The target is a nucleotide modification associated domain-containing protein from Bacteria: MACRYFSYVIPRDYGFAPNPFGGKCTLATCKPNIRKVAKVGDWVFGTSSVAKGASARLVFAMKISEVTNFNDYYRNPDYQFKKPVMNGSLKKMYGDNIYHQISDETDELYWAQDDSHHSLPDGTQNPLNVKRDTETTDRVLISDLFYYFGSNGIKIPEALVGVVCKRGPGHREISQSCAQQLLKMIDNSADVGINGDPIMFTHTFQRYDGK
The starting binder is an antibody Fv, with VH and VL each numbered sequentially from its first residue: VH: EVQLVQSGAEVKKPGASVKVSCKASGYTFTVYDIYWVRQAPGQGLEWIGEITPANGKTNFNEKFKSRATLTVDTSTSTAYLELSSLRSEDTAVYYCARLDEESYWGQGTLVTVSS VL: DIQMTQSPSSLSASVGDRVTITCKASQNIYIELAWFQQKPGKAPKGLIYSADELESGVPSRFSGSGSGTDFTLTISSLQPEDFATYYCQQGEDNTLTFGQGTKVEIK

Predicted complex (target, then binder):
Amino acid sequence: MACRYFSYVIPRDYGFAPNPFGGKCTLATCKPNIRKVAKVGDWVFGTSSVAKGASARLVFAMKISEVTNFNDYYRNPDYQFKKPVMNGSLKKMYGDNIYHQISDETDELYWAQDDSHHSLPDGTQNPLNVKRDTETTDRVLISDLFYYFGSNGIKIPEALVGVVCKRGPGHREISQSCAQQLLKMIDNSADVGINGDPIMFTHTFQRYDGK
Amino acid sequence: EVQLVQSGAEVKKPGASVKVSCKASGYTFTVYDIYWVRQAPGQGLEWIGEITPANGKTNFNEKFKSRATLTVDTSTSTAYLELSSLRSEDTAVYYCARLDEESYWGQGTLVTVSS
Amino acid sequence: DIQMTQSPSSLSASVGDRVTITCKASQNIYIELAWFQQKPGKAPKGLIYSADELESGVPSRFSGSGSGTDFTLTISSLQPEDFATYYCQQGEDNTLTFGQGTKVEIK
Repeated sequence: MACRYFSYVIPRDYGFAPNPFGGKCTLATCKPNIRKVAKVGDWVFGTSSVAKGASARLVFAMKISEVTNFNDYYRNPDYQFKKPVMNGSLKKMYGDNIYHQISDETDELYWAQDDSHHSLPDGTQNPLNVKRDTETTDRVLISDLFYYFGSNGIKIPEALVGVVCKRGPGHREISQSCAQQLLKMIDNSADVGINGDPIMFTHTFQRYDGK
Repeated sequence: EVQLVQSGAEVKKPGASVKVSCKASGYTFTVYDIYWVRQAPGQGLEWIGEITPANGKTNFNEKFKSRATLTVDTSTSTAYLELSSLRSEDTAVYYCARLDEESYWGQGTLVTVSS
Repeated sequence: DIQMTQSPSSLSASVGDRVTITCKASQNIYIELAWFQQKPGKAPKGLIYSADELESGVPSRFSGSGSGTDFTLTISSLQPEDFATYYCQQGEDNTLTFGQGTKVEIK
């Protein structure tokens, strides 16, 4: 099967979804329809909001190298660095490795949530966010080959904007030809890895409360 | 200023076809998708489908897929909805829209299907 | 298909009242929800996108909240021009589904 290429608009870029830190770019929440179907070798592109007439910019591009699930991600020694460190820097506080299943004394499984961007203000589990994050899919996308721009997003050429950027709800699947043009532009303009900070790093740490 | 201006009201008999136009201005036509939504008298909003002007790719509500055709003419910045095999329940106001971080709607086109 | 259910189907309120309209999705749509206002004989007008972001030019008395399956539109102090029908709309699954509408009437 040929590789697939997905594109979507990122309304808020905290460095949480995607989380580009520590040599791996991960997508553990957000866009369940992409996370359900994307395979190793596929590419995901994130584009900026164009509110108030802003130019469309590329926030990140990643080639999927691994697909895992919340439990395996949580327990894998190689991904412990993706767990939040709530007295650390913003990049550590926005760690995305926050879910695993545990059993109670009746053998019923439930999702446990670590203190994170998705927890209540006092650091305890937020049942609404647990439900939102876990009920659709438990798949986690991981990339070894990525370009993360954040606030330093590169301008998408006008000739490509209409076919690359999914303005409005949902996501877009783009052609191999368009994707290769984007990838050539990226390769000519940027290094693999991190090329900028998350757009929201100009703010203090925030917890998501559905607002 | 972004505007979507639609063609005028139509009266059709059952079994006929109708073609509604939607002329866009005030923005680069090929950058944004065009959505088609209808509203039967006294009813809510119902999505028909969408078209990407840059490549002509379409996406339909399954209910309409066999009878609806969406096209664009990028030289005139105009989108078209054609609905065939009309029935009385197709009587509605038909809207074109841009639905993104700022939404814009055409003024609506009343299509009346009566014998 | 994702079903969108609004509550209430209608309400009566006075100028100055706080009005709350809810919208429930049949499955997780994250924040892929918009709110629209429609007055009789007019095209819909966008209010909110991405669950809680105001469209340009929309008065600050309008706000949206929620994610996942449960969403709320709030009008903090109802004005005479706010008597209309309100629709939520989702697009997470690349199909568009509207709620059935909530009519806000003057008491």
The structures here are computed, and every statement about binding is judged from how those predicted interfaces score, not from a measurement.

The first mutant carries the substitution E53D in CDR-L2 of VL. Seemingly, its affinity for the target, compared with that of the starting design, is much lower. VL E53 forms a salt bridge with the target's R12. Aspartate keeps the negative charge but is one carbon shorter, so the likeliest reading is that the shorter side chain serves R12 less well. That remains an inference, because the mutant's predicted pose is too uncertain for its own contacts to be read. E53 stays.

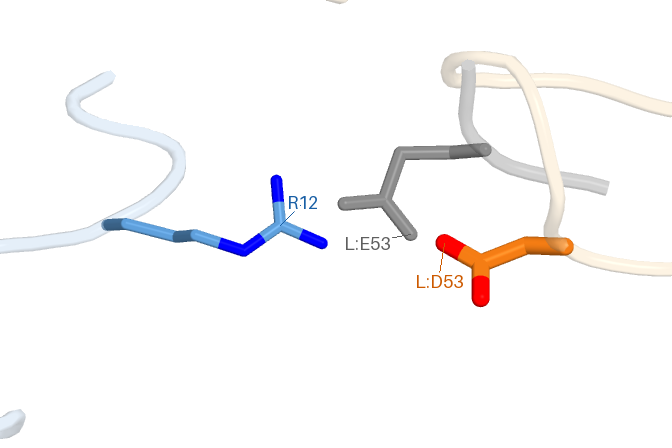
VL E53D beside the target's R12, with the old side chain in gray, the new one in orange and the target's residue in blue. Dashes in these pictures mark polar contacts in a single prediction; the text goes by what most predictions agree on, which may be fewer bonds.

Next comes D33Q in CDR-H1 of VH. This substitution probably impairs binding, and by a large margin. VH D33 sits between two positively charged target residues, K166 and R172, and forms salt bridges with both. Glutamine is polar and a little longer, but it has no charge, so it cannot replace those salt bridges. The loss of charge is a reasonable explanation for the predicted drop, although the model does not settle on a dependable arrangement for Q33. The starting design is still the best design so far.

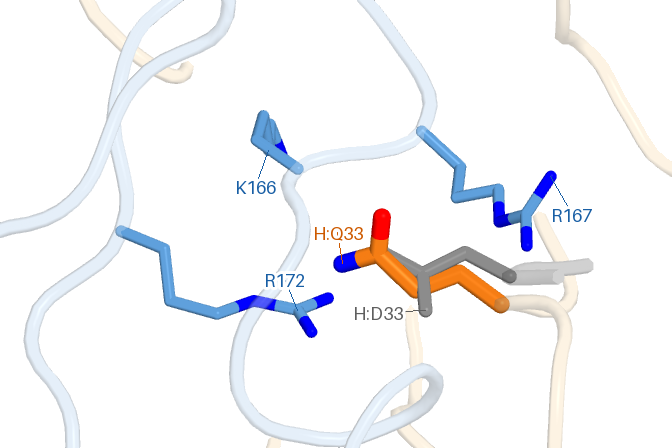
VH D33Q with the target's K166, R167 and R172.

The third mutant has Y30M in CDR-L1 of VL. Placed in the best design so far, this substitution is predicted to shift binding unfavorably, by a plain amount. VL Y30 lies against the target's C30. Methionine is also large enough to reach a neighbor, but it is flexible and nonpolar, with neither the aromatic ring nor the hydroxyl of tyrosine. Losing that character may be what hurts. No trustworthy pose emerges for M30, so what it touches is unknown, and Y30 is kept.

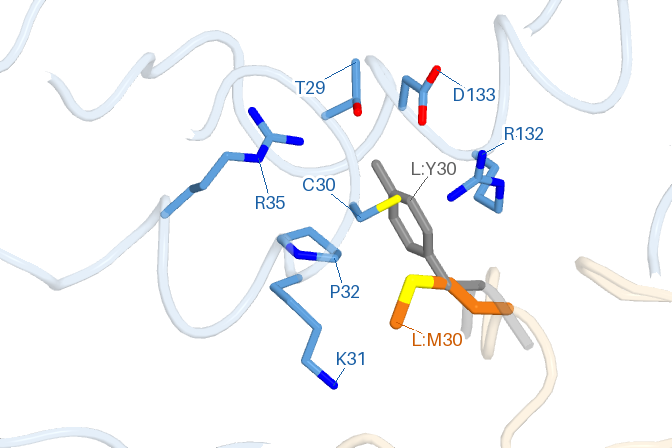
VL Y30M and the surrounding target residues, including C30, K31, P32 and R132.

The same position is changed again, this time with Y30I. In the binder, when compared with the best design so far, it produces much looser predicted binding. Isoleucine is smaller than tyrosine, branched and entirely nonpolar. Like methionine, it gives up both the ring and the hydroxyl next to the target's C30, and the same tentative explanation covers both mutants. Here too the prediction is not firm enough to show where the new side chain goes. Y30 remains in place.

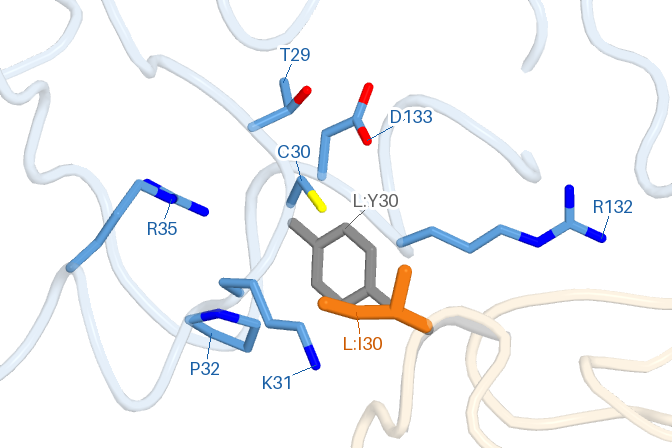
VL Y30I, with the variant laid onto the earlier design's pose, near the target's C30, K31, P32 and R132.

The following mutant has D93S in CDR-L3 of VL. This substitution within the binding region of the binder is expected to disfavor binding to the target, plainly though not drastically. VL D93 is at the edge of the contact area, making only slight contact with the target's N33. Serine is smaller and uncharged, but so light a contact does not account for the result by itself. The mutant's interface is not predicted with confidence, so the cause stays open. D93 is retained.

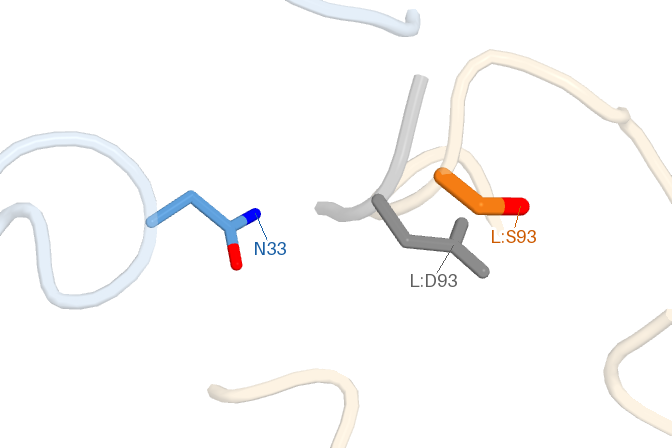
VL D93S near the target's N33.

In VH, the substitution V31Y falls in CDR-H1. Following V31Y, the modelled binder–target complex shows improved binding. VH V31 rests against the target's V161. Tyrosine keeps that contact and, being larger, also reaches the target's R167. Elsewhere, VH E101 gains a hydrogen bond to the backbone of the target's V50. The broader aromatic surface is a plausible source of the gain, since an aromatic ring can sit well against both a nonpolar side chain and an arginine. V31Y is carried forward, and the best design so far now has Y31 in VH.

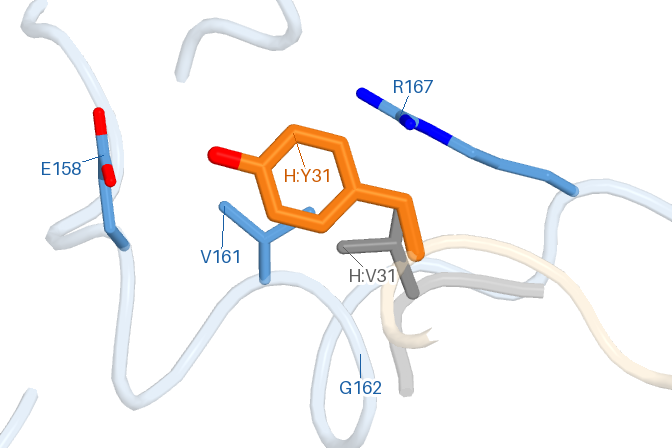
VH V31Y with the target's E158, V161, G162 and R167.

One position earlier in CDR-H1 of VH is the substitution T30I. Seemingly, the affinity of this variant for the target, compared with that of the best design so far, is much lower. VH T30 makes only marginal contact with the target's G162. Isoleucine exchanges a hydroxyl for a larger nonpolar side chain, which may be unwelcome here, but the original contact is too small to explain a predicted loss of this size. The model also gives no reliable placement for I30. T30 is kept alongside Y31.

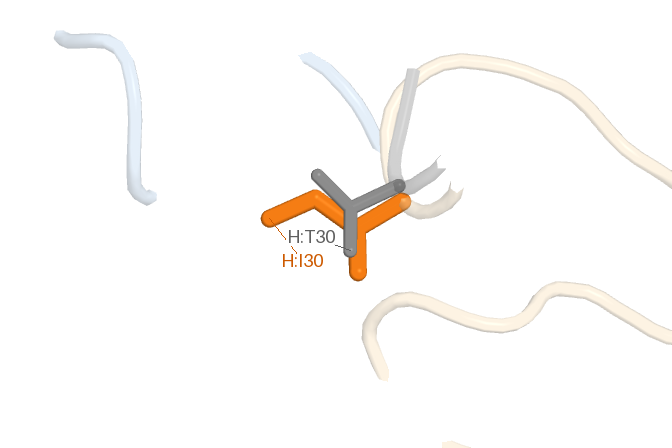
VH T30I, where no target residue is close enough to be drawn.

In CDR-L3 of VL, the next substitution is G91L. It probably impairs binding, and strongly. VL G91 has no side chain and makes light contact with the target's P169 and G170; in the starting design its backbone also pairs with the backbone of G170 through a hydrogen bond. Leucine puts a bulky nonpolar side chain where there was none. Crowding at this close backbone contact is a sensible inference, but the mutant's predicted pose is too unsure to confirm it. G91 stays.

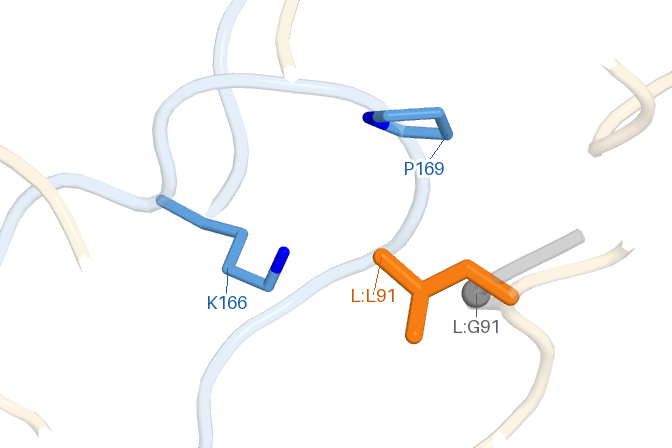
VL G91L with the target's K166 and P169.

The substitution A54N is in CDR-H2 of VH. Placed in the best design so far, it is predicted to shift binding unfavorably, and by a large amount. VH A54 fits its small methyl group against the target's G162. Asparagine is both larger and polar, and neither property has an obvious use beside a glycine, which offers no side chain as a partner. The extra size may simply not fit. How N54 would actually sit cannot be told from so uncertain a prediction. A54 is retained.

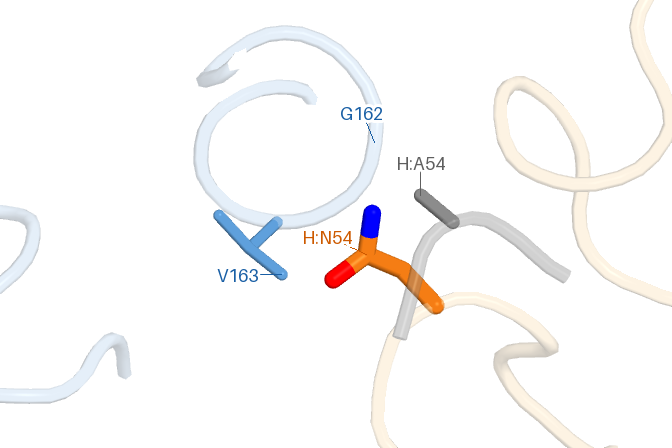
VH A54N with the target's G162 and V163.

CDR-H3 of VH is changed by D100E. In the binder, when compared with the best design so far, this produces much looser predicted binding. VH D100 lies against the target's R167. Glutamate has the same negative charge and one more carbon, so loss of charge cannot be the reason. The added length is the remaining difference and may disturb a tight fit, although no confident structure of the mutant is available to test the idea. It mirrors E53D in VL, where removing one carbon was also predicted to be costly. D100 stays.

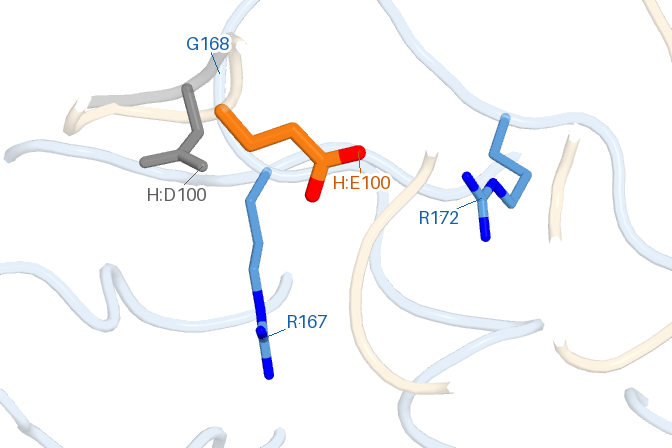
VH D100E with the target's R167, G168 and R172.

Position 30 of VL, in CDR-L1, returns with Y30F. This substitution within the binding region of the binder is expected to disfavor binding to the target strongly. In the best design so far, VL Y30 touches the target's C30, P32 and R132. Phenylalanine keeps the ring and removes only the hydroxyl, so the missing polarity is the natural suspect, in line with the poor predictions for methionine and isoleucine. Still, Y30 shows no hydrogen bond to the target, so its contacts do not explain why the hydroxyl should matter so much. The pose of F30 is itself unresolved, and Y30 is kept.

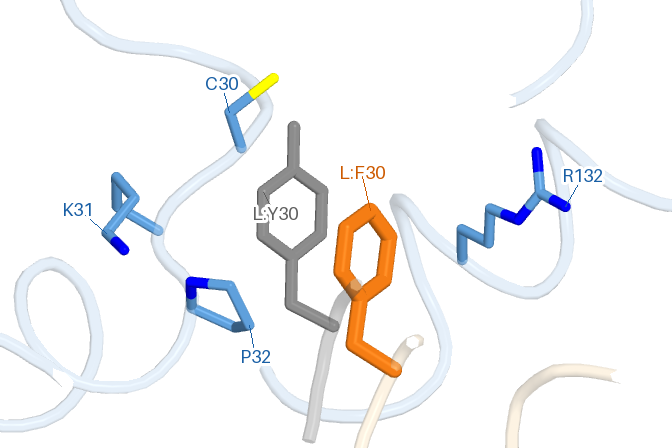
VL Y30F with the target's C30, K31, P32 and R132.

The substitution Y32S is in CDR-H1 of VH, next to the Y31 already carried forward. Following Y32S, the binder–target complex shows greatly improved predicted binding. VH Y32 lies against the target's R167, whereas S32 only grazes it. The direct contact therefore shrinks while the prediction improves, so contacts alone do not explain the result. One possibility is that a small side chain relieves crowding near R167, which Y31 also reaches. Y32S is carried forward, and the best design so far now combines Y31 and S32 in VH.

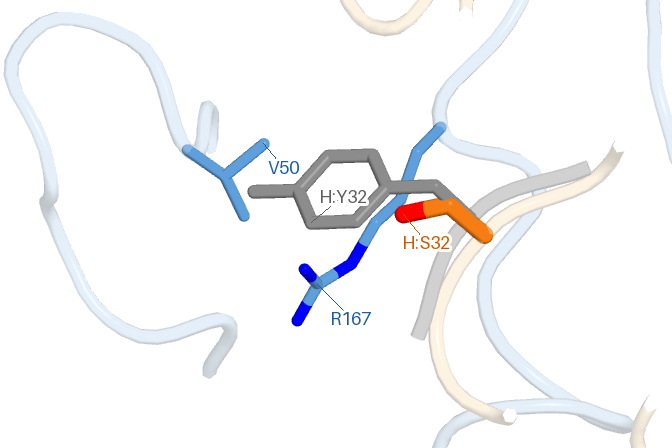
VH Y32S with the target's V50 and R167.

Position 30 of VL is now changed by Y30D. Seemingly, the variant's affinity for the target, compared with that of the best design so far, is higher. VL Y30 touches the target's C30, P32 and R132. D30 gives up the contact with C30 but stays against P32 and R132, and it adds a salt bridge with R132 and a hydrogen bond to the backbone of K31. Around it, VL S50 gains contact with the target's P11, D52 with Y208 and E53 with R12, while VL N28 loses its contact with E135 and S67 its hydrogen bond to R132. The most direct inference is that a negative charge suits this positively charged neighborhood. Y30D is carried forward with V31Y and Y32S.

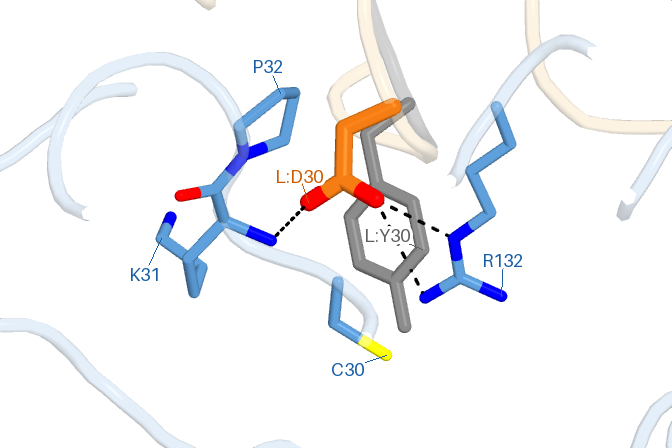
VL Y30D with the target's C30, K31, P32 and R132.

In CDR-L3 of VL, the substitution is E92Q. It probably makes no difference to binding. VL E92 both touches the target's N33 and forms a hydrogen bond to it. Q92 keeps the touch but not the hydrogen bond. Because N33 is uncharged, the negative charge of glutamate may bring little advantage here, and glutamine has nearly the same size and remains polar. With no predicted gain, the substitution is not carried forward and E92 stays.

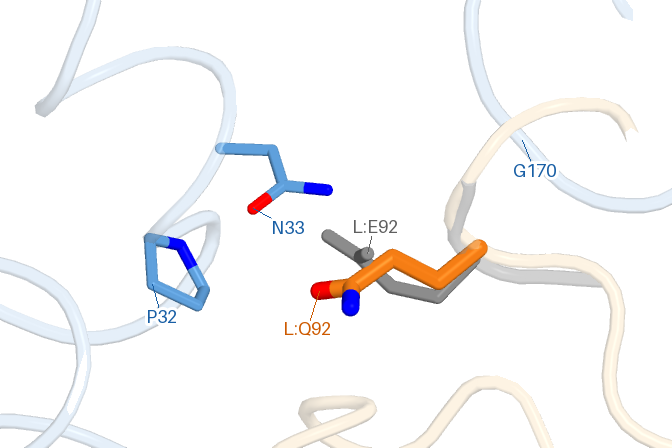
VL E92Q with the target's P32, N33 and G170.

Next is D30I in CDR-L1 of VL, made on the design that already has the aspartate. Placed in the best design so far, it is predicted to shift binding unfavorably, by a large amount. I30 still lies against the target's P32 and R132, but the salt bridge with R132 and the hydrogen bond to the backbone of K31 are gone. Elsewhere the changes are mixed: VH E101 gains contact with the target's A51 and the backbone of VL E92 gains a hydrogen bond to N33, while VH E102 loses its contacts with A51 and the backbone of K52, and VL N28 its hydrogen bond to T136. Nonpolar contact evidently does not make up for the missing charge in the prediction. D30 is kept.

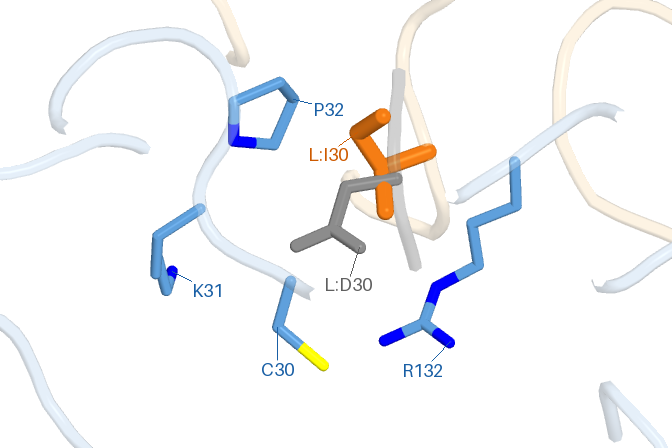
VL D30I with the target's C30, K31, P32 and R132.

Two positions along in the same VL loop is E32Q. In the binder, when compared with the best design so far, it produces equivalent predicted binding. VL E32 forms a salt bridge with the target's K31 and a hydrogen bond to the backbone of G170. Q32 loses the salt bridge with its charge but keeps the hydrogen bond. That surviving bond, together with the similar size of the two side chains, may be enough to hold the prediction level. E32 stays.

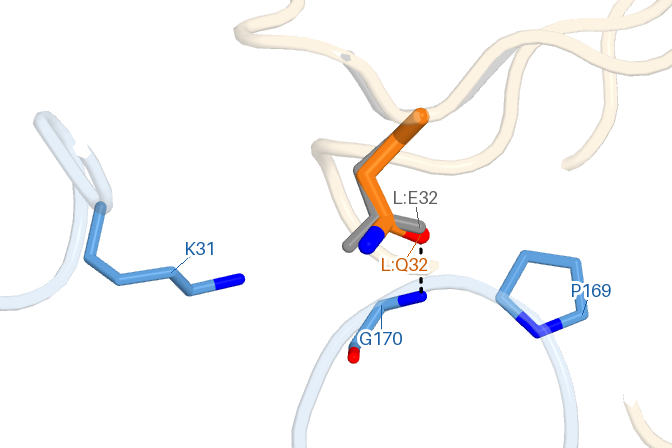
VL E32Q with the target's K31, P169 and G170.

The substitution L96P is in CDR-L3 of VL. Within the binding region of the binder, it is expected to have a neutral influence on binding to the target. VL L96 makes only fleeting contact with the target's P169, and P96 has no lasting contact with the target at all. Elsewhere, VL N28 gains a hydrogen bond to the backbone of K131. A side chain that contributes so little directly can plausibly be exchanged without much effect. L96 is retained.

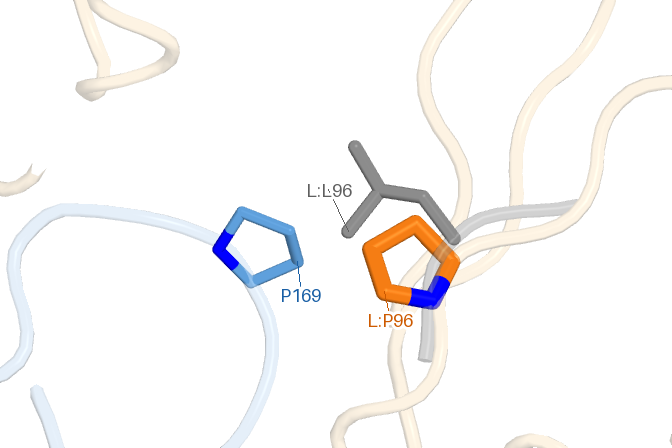
VL L96P near the target's P169.

The overall best design is therefore the one with V31Y + Y32S in VH and Y30D in VL, and its predicted binding is far better than that of the starting design: VH: EVQLVQSGAEVKKPGASVKVSCKASGYTFTYSDIYWVRQAPGQGLEWIGEITPANGKTNFNEKFKSRATLTVDTSTSTAYLELSSLRSEDTAVYYCARLDEESYWGQGTLVTVSS VL: DIQMTQSPSSLSASVGDRVTITCKASQNIDIELAWFQQKPGKAPKGLIYSADELESGVPSRFSGSGSGTDFTLTISSLQPEDFATYYCQQGEDNTLTFGQGTKVEIK

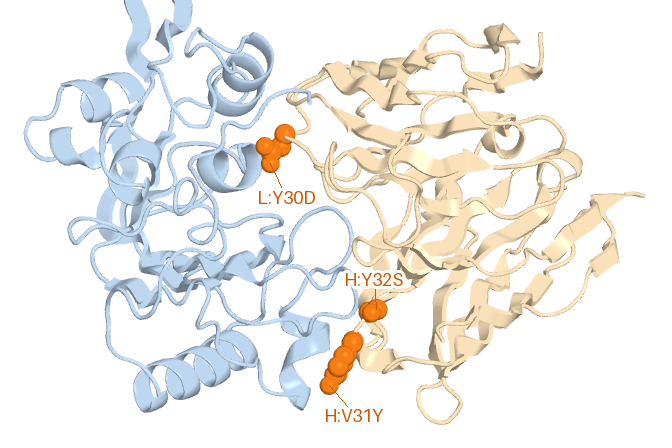
The whole final complex, with the target in pale blue, the binder in pale orange and the side chains that differ from the start as orange spheres.

What the predictions favor for this target is, above all, negative charge placed precisely against its many lysines and arginines. In VL, position 30 is the clearest case: aspartate, beside R132 and K31, is preferred to tyrosine, while methionine, isoleucine and phenylalanine all fare worse than the residue they replace. Position 53 of VL favors glutamate over the shorter aspartate opposite R12. In VH, position 33 favors aspartate between K166 and R172, and position 100 favors aspartate over the longer glutamate near R167. Length thus seems to matter as well as charge.

Not every acidic residue is equally demanding. At VL positions 32 and 92, glutamine is predicted to do as well as glutamate, so a polar side chain of similar size appears sufficient there. VL position 93 favors aspartate over serine, for reasons its contacts leave unclear.

Around V161 and R167, the predictions favor a broad aromatic side chain at VH position 31 and a small one at position 32. Serine at 32 was tried only with Y31 already present, so its benefit may depend on that neighbor. The final model also shows VH Y35 and E50 bonded to K166, T52 to R172 and E101 to S49; these contacts look useful, but none of those positions was varied.

What to avoid follows from the same comparisons: nonpolar side chains at VL position 30, isoleucine at VH position 30, a bulky side chain in place of the glycine at VL position 91, and asparagine in place of the small alanine at VH position 54. VL position 96 appears more forgiving, since leucine and proline are predicted to perform alike.